# A nanobody interface on a Synechococcus MliC family protein

The surface that this nanobody covers consists of several β-strands and their connecting loops on an MliC family protein from an unclassified Synechococcus. It presents aromatic and small nonpolar side chains, charged residues and stretches of exposed backbone. All structures and binding effects described here are computed predictions rather than measurements.

Target sequence, possibly one domain of the protein: MAASLKGRIPLTEAAPLRVELREQAHYRCRGGGEVRASYYSLNDDSLAFVRLILPGGSRQTLPNIVSGSGARYSDDASMVWWVKGDGAFAQTRGSDGSWETSLEDCRLKRP

Starting nanobody: QVQLQESGGGLVQAGGSLRLSCAASGNTFSIYRMGWYRQAPGKEREFVAAISRGGRTNYADSVKGRFTISRDNAKNTVYLQMNSLKPEDTAVYYCASLMLGYWGQGTQVTVSS

Folding the sequences together gives this model.
Amino acid sequence: MAASLKGRIPLTEAAPLRVELREQAHYRCRGGGEVRASYYSLNDDSLAFVRLILPGGSRQTLPNIVSGSGARYSDDASMVWWVKGDGAFAQTRGSDGSWETSLEDCRLKRP
Amino acid sequence: QVQLQESGGGLVQAGGSLRLSCAASGNTFSIYRMGWYRQAPGKEREFVAAISRGGRTNYADSVKGRFTISRDNAKNTVYLQMNSLKPEDTAVYYCASLMLGYWGQGTQVTVSS
């Protein structure tokens, strides 16, 4: 009892955060590459993010960020996933530090 | 699939107020974070305000203190209360889903001097 109060909050006093899968989408991009996207949020509505499986099988987890256009998911360091309705595209950080489009004209395969 | 319908635009005198509404239909995720954007003639569309399902808000600096975004989750409706309007607020205002990038058709707001 007393040991649990040294700057820690007992887990039994707070509801656990849960990651909730909200939507899945499968995209085909120009050139034939495919992206599988799983859209999540926390059960307390504090965070939303996407997990991507990219062409070649690499994986990315990117938070939803308020943007000037469209829905943007990004770590603001390595990758951006942009969603515009049924379409999407990806940008990655180039060697010069600029954003470069890495997946173009990605479209939902199953409306 | 998300459908967004804006209403409440119109002509108003500088210093006046308007309240915009956006009726949204879609699954809980698609309307999880909603926003308002605006576009004046000859300019790029710009962010105005956003609100999460839990009520957390963000505002562009140009509207802080004058505009208030709110939502009624039971009605799936998002509001933008615009006070102390200025001629530079003249634009088409768009409701948007920030989760999947769907947009409404827009509603015109015109602020006369």

Numbering is sequential along each chain and follows no antibody scheme. Each candidate is built on the running best and compared with it.

## The CDR1 and CDR2 side

Changing arginine 56 to asparagine and asparagine 58 to lysine, both in CDR2, raises predicted binding. Arg56 rests against target Ser46, whereas Asn56 has no stable partner. Lys58 packs against target Val66, which the shorter asparagine only grazes. The longer side chain may supply useful nonpolar contact, but neither change is tested alone. Both are carried forward.

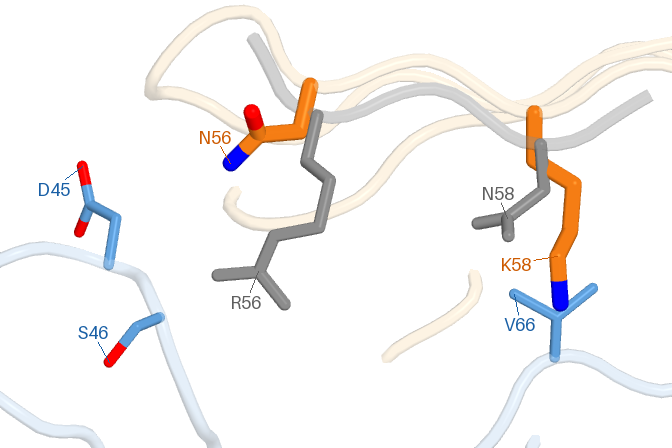
Arginine 56 to asparagine and asparagine 58 to lysine, with old side chains in gray, new ones in orange, and target Asp45, Ser46 and Val66 in blue. The close-ups each come from a single predicted structure, whose polar contacts are dashed; the description keeps to bonds found in a majority of the models.

For the candidate with tyrosine 32 to aspartate in CDR1 and glycine 54 to tyrosine in CDR2, the predicted result is a loss relative to the running best. Tyr32 packs against target Ser41 and Asp45 and hydrogen-bonds to the Asp45 backbone, while Asp32 merely brushes target Arg22. Tyr54 gains a hydrogen bond to target Glu20 and contact with Asn43, and binder Arg33 and Arg53 form new salt bridges. Trading an aromatic ring for a negative charge near an acidic loop may outweigh these gains.

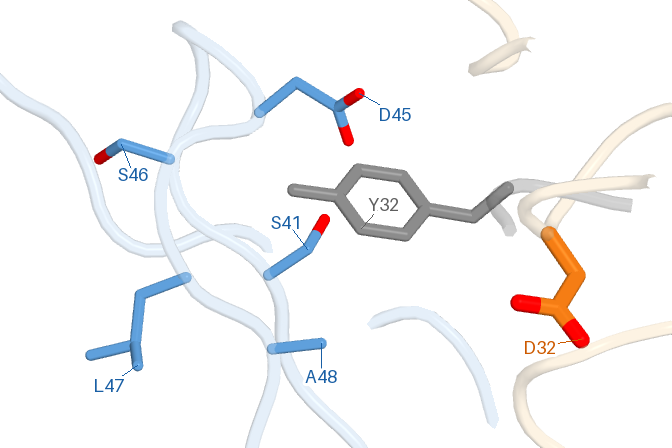
Tyrosine 32 to aspartate, with target Ser41, Asp45 and Ser46.

With phenylalanine 29 to glutamate and tyrosine 32 to leucine, computed affinity comes out far behind the running best. The original CDR1 rings cover target Arg22 and Tyr39 (Phe29) and target Ser41 and Asp45 (Tyr32). The candidate cannot be placed reliably on the target, so lost aromatic packing is only a plausible explanation.

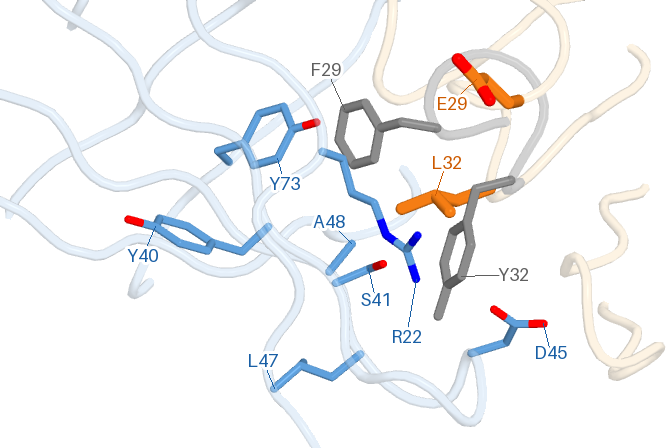
Phenylalanine 29 to glutamate and tyrosine 32 to leucine, laid onto the earlier pose beside target Arg22, Ser41 and Asp45.

Given phenylalanine 29 to glycine alone, the nanobody is predicted to bind more loosely. Packing against target Arg22 and Tyr39 disappears at this position, and the pose shifts. Binder Met99 takes over those partners, but binder Arg33 and Tyr37 lose hydrogen bonds and Tyr32 stops packing against target Asp45. The ring may help orient this version of the binder.

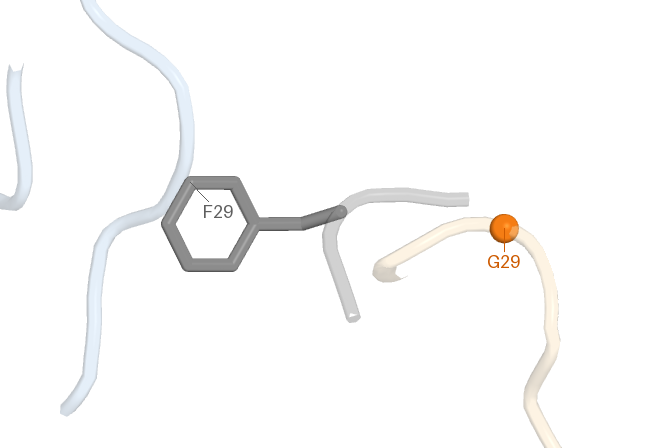
Phenylalanine 29 to glycine, with the old binder laid onto the new pose and no target residue near enough to draw.

The modelled effect of glycine 54 to leucine, together with tyrosine 102 to asparagine in CDR3, is greatly reduced binding. Leu54 adds packing against target Asp44 and Asp45, and its backbone bonds to Asp45. However, Tyr102 lies against target Gly85 and hydrogen-bonds to Asp86, whereas Asn102 scarcely reaches Gly85. Binder Leu100 also leaves target Tyr39, suggesting that the CDR3 losses dominate.

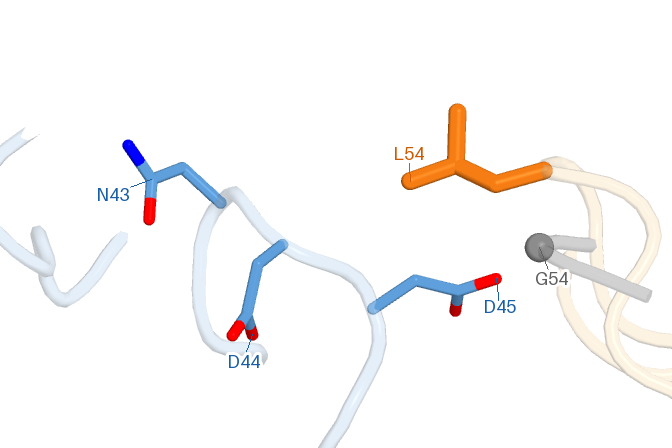
Glycine 54 to leucine, with target Asn43, Asp44 and Asp45.

Arginine 33 to serine, in CDR1, is expected to weaken binding sharply. The hydrogen bond to target Asn64 is lost, and the short serine only skims target Asp45. Binder Tyr37, Phe47 and Leu98 also lose interactions with target Ser67, Val66 and Asn64, respectively. The arginine therefore seems to support the seating of a wider area.

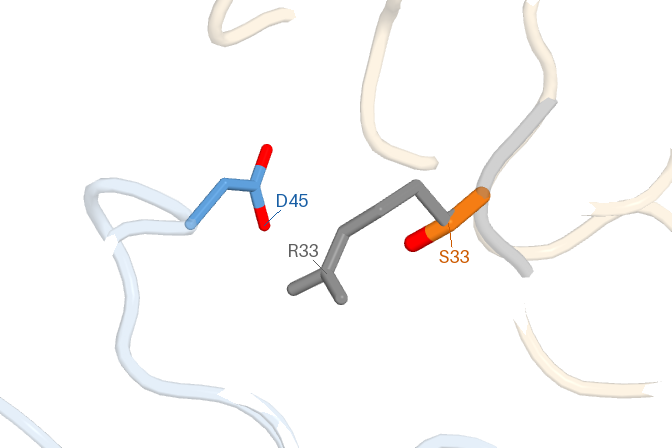
Arginine 33 to serine near target Asp45, with the old binder laid onto the new pose.

## CDR3 and the target strands

Here methionine 99 to proline, in CDR3, raises predicted binding. Methionine contacts target Ala48 and Asn64; proline instead sits against target Glu23 and Tyr39, keeping the backbone hydrogen bond to target Tyr73. Its ring may hold the loop in a suitable shape. Binder Asn56 now engages target Asp45, and framework Arg45 bonds to the backbone of target Gly68. Binder Phe29 loses its packing and Arg33 its bond to target Asn64, so those particular contacts appear dispensable here. Pro99 is carried forward.

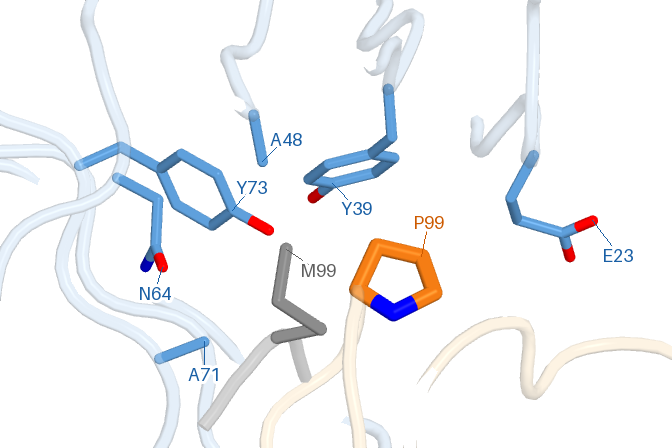
Methionine 99 to proline, with target Glu23, Tyr39, Ala48, Asn64 and Tyr73.

For leucine 98 to tyrosine, the computed result is a gain over the running best. Packing moves from target Asn64 to Ala71, whose small side chain may leave room for a broad ring. Binder Tyr102 adds packing against target Asp86, while binder Tyr32 gains a hydrogen bond to target Arg22 and releases Ser41. Tyr98 is carried forward.

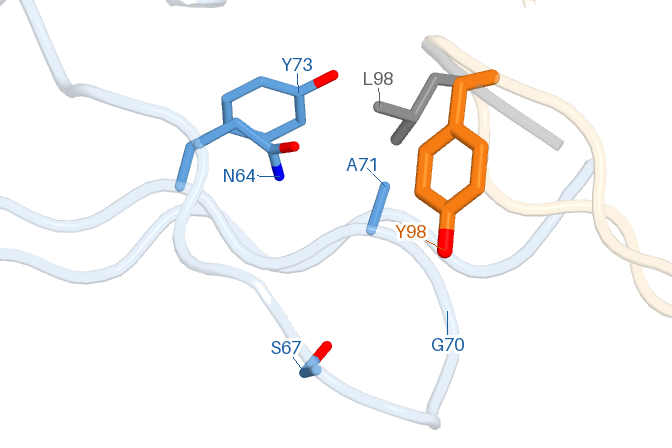
Leucine 98 to tyrosine, with target Asn64, Ala71 and Tyr73.

The predicted affinity of the proline 99 to alanine candidate falls far behind the running best. No dependable bound arrangement emerges to show what becomes of the contacts with target Glu23, Tyr39 and Tyr73. Proline's advantage over methionine thus probably reflects its ring and restricted backbone more than its smaller size.

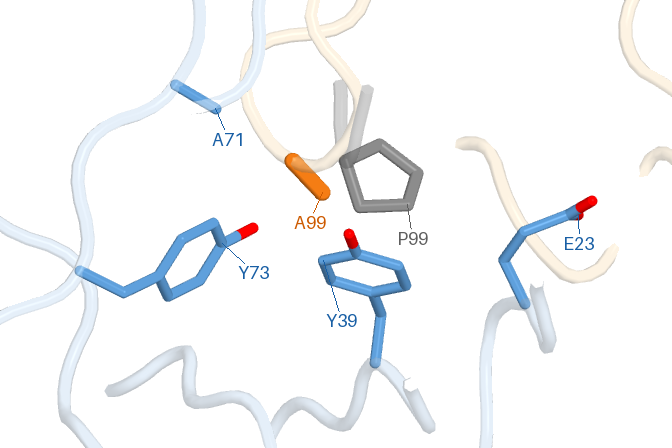
Proline 99 to alanine, with target Glu23, Tyr39 and Tyr73.

With asparagine 56 to methionine and proline 99 to leucine, the nanobody is modelled as binding much more loosely. Met56 touches target Asp44 but gives up asparagine's hydrogen bonds to target Asp45 and the Asn43 backbone. Leu99 keeps the bond to target Tyr73, yet trades Glu23 and Tyr39 for Arg22. Binder Tyr32 also disengages from target Asp45. Lost polar pairing, a freer CDR3 or both could be responsible.

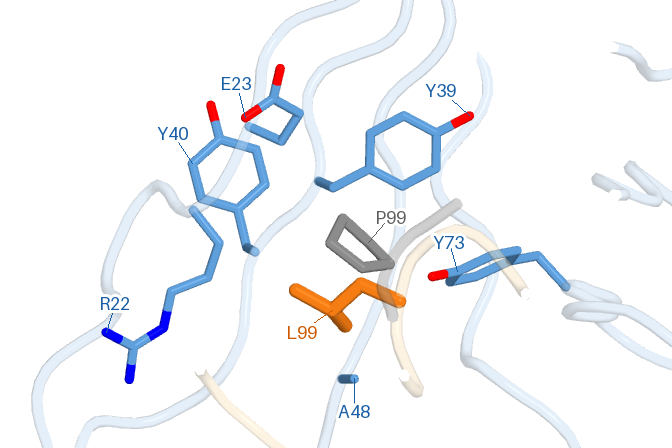
Proline 99 to leucine, with target Arg22, Glu23, Tyr39 and Tyr73.

## CDR3 and the surrounding loops

The effect of tyrosine 102 to asparagine alone is a large reduction in predicted binding. Tyrosine covers target Gly85 and Asp86 and hydrogen-bonds to the latter, while asparagine makes only glancing contact with Gly85. Although polar, it apparently lacks the necessary reach and flat surface. This change could therefore account for the earlier loss when paired with Leu54.

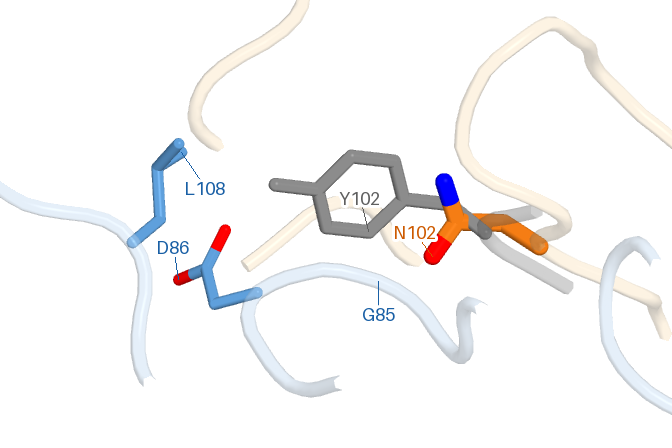
Tyrosine 102 to asparagine, with target Gly85, Asp86 and Leu108.

Tyrosine 32 to aspartate with proline 99 to valine is expected to weaken binding greatly. In the running best, Tyr32 packs against and hydrogen-bonds to target Arg22 and Asp45, while Pro99 meets target Glu23 and Tyr39. Replacing both leaves the complex too uncertain to interpret, and their contributions cannot be separated.

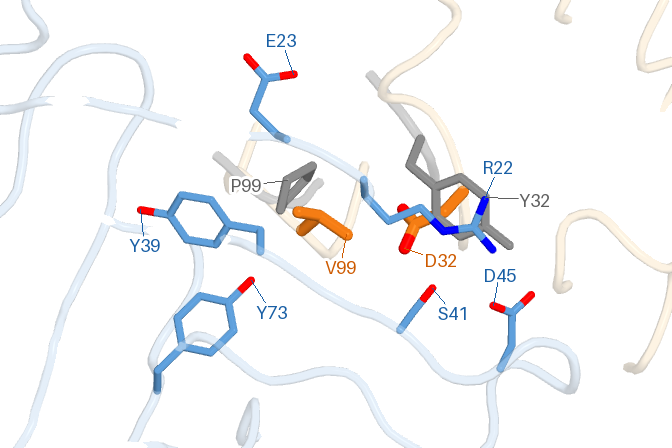
Tyrosine 32 to aspartate and proline 99 to valine, with target Arg22, Glu23, Tyr39 and Asp45.

Changing asparagine 56 to histidine and proline 99 to valine lowers predicted binding steeply. No trustworthy pose results. Histidine may fit poorly where asparagine bonds to target Asn43 and Asp45, but every candidate that gives up Pro99 fares much worse, so the valine may be sufficient.

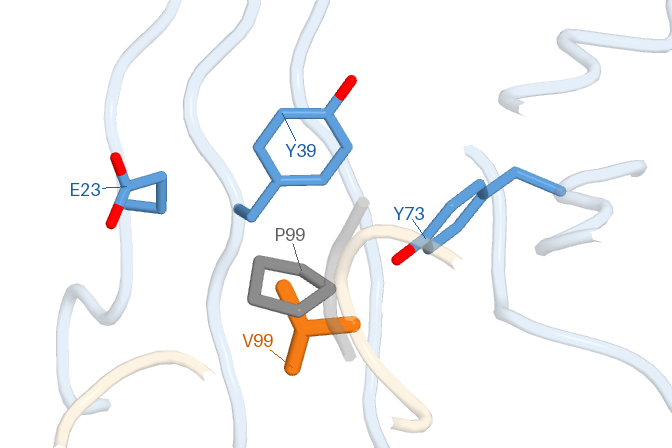
Proline 99 to valine, with target Glu23, Tyr39 and Tyr73.

For serine 30 to proline in CDR1 with tyrosine 98 to alanine, the prediction is a loss relative to the running best. Ser30 only brushes target Glu23, Tyr98 packs against target Ala71, and neither replacement holds a lasting contact. Framework Arg45 also stops packing against target Gly68. Removal of the aromatic ring is a likely cause, although proline could also disturb CDR1.

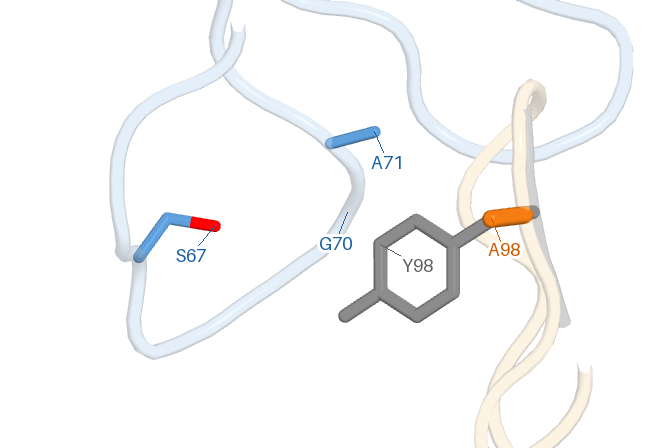
Tyrosine 98 to alanine, with target Ser67, Gly70 and Ala71.

With leucine 100 to glutamine and tyrosine 102 to histidine, modelled affinity comes out far behind. Leu100 lies against target Tyr39 and Val83 and pairs its backbone with that of Gly85, beside the contacts of binder Tyr102. The candidate has no reliable placement. Glutamine may be too polar for this patch, and histidine too short to reach target Asp86.

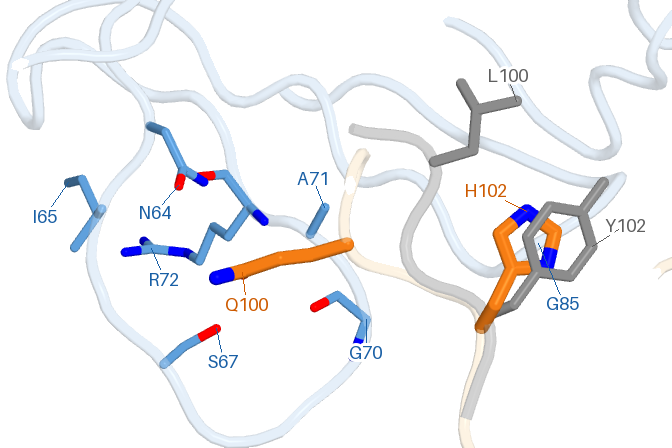
Leucine 100 to glutamine and tyrosine 102 to histidine, laid onto the earlier pose near target Asn64, Ala71 and Gly85.

Given serine 30 to tyrosine and glycine 101 to phenylalanine, the nanobody is predicted to bind far more loosely. Ser30 is peripheral, whereas Gly101 forms a main-chain hydrogen bond with the backbone of target Gly85. A bulky ring may prevent that close approach, but the new pose is uncertain and neither change is isolated.

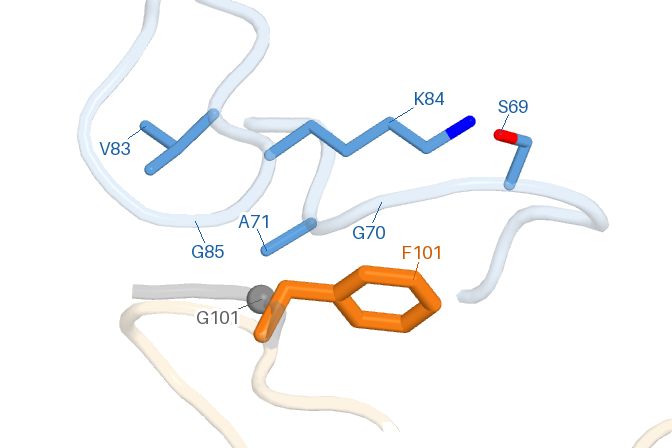
Glycine 101 to phenylalanine, with target Ala71, Val83, Lys84 and Gly85.

## The whole interface

The best design overall combines arginine 56 to asparagine, asparagine 58 to lysine, leucine 98 to tyrosine and methionine 99 to proline. Its predicted binding is far better than that of the starting nanobody, and its interface is modelled with confidence.

Final nanobody: QVQLQESGGGLVQAGGSLRLSCAASGNTFSIYRMGWYRQAPGKEREFVAAISRGGNTKYADSVKGRFTISRDNAKNTVYLQMNSLKPEDTAVYYCASYPLGYWGQGTQVTVSS

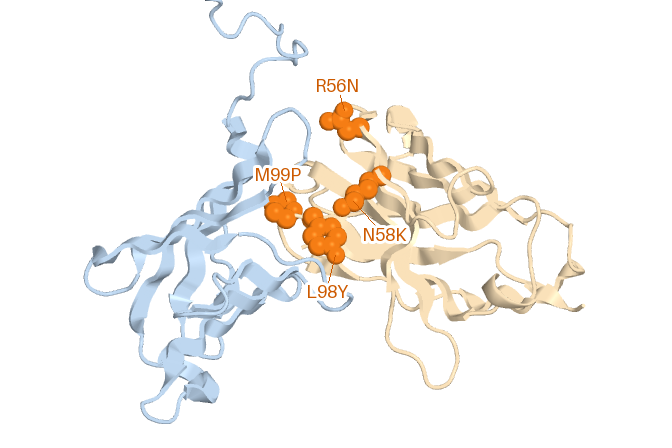
The final complex, with the target in pale blue, the binder in pale orange and side chains that differ from the start as orange spheres.

The predictions favor a CDR3 that combines side-chain packing with backbone pairing. They prefer tyrosine at 98 over target Ala71, proline at 99 against target Glu23 and Tyr39, and tyrosine at 102 across target Gly85 and Asp86, each supported by a single change. Paired changes suggest keeping nonpolar Leu100 against target Tyr39 and Val83, and Gly101 close to the target Gly85 backbone.

Around target Asp45, the favored binder offers neutral hydrogen-bonding side chains: Tyr32, Ser52 and Asn56. Framework Arg45 and Trp103 hold the target loop from Gly68 to Gly70, although these positions, like binder Ser52, are untested. Binder Phe29 and Arg33 appear worth retaining even without steady contacts in the final model.

The predictions disfavor replacing Pro99, shrinking the binder's interface aromatics or shortening Arg33. With less certainty, they also disfavor an acid at binder position 32, a polar residue at 100 and bulk at 101. New contacts from position 54 do not rescue candidates that give up Tyr32 or Tyr102.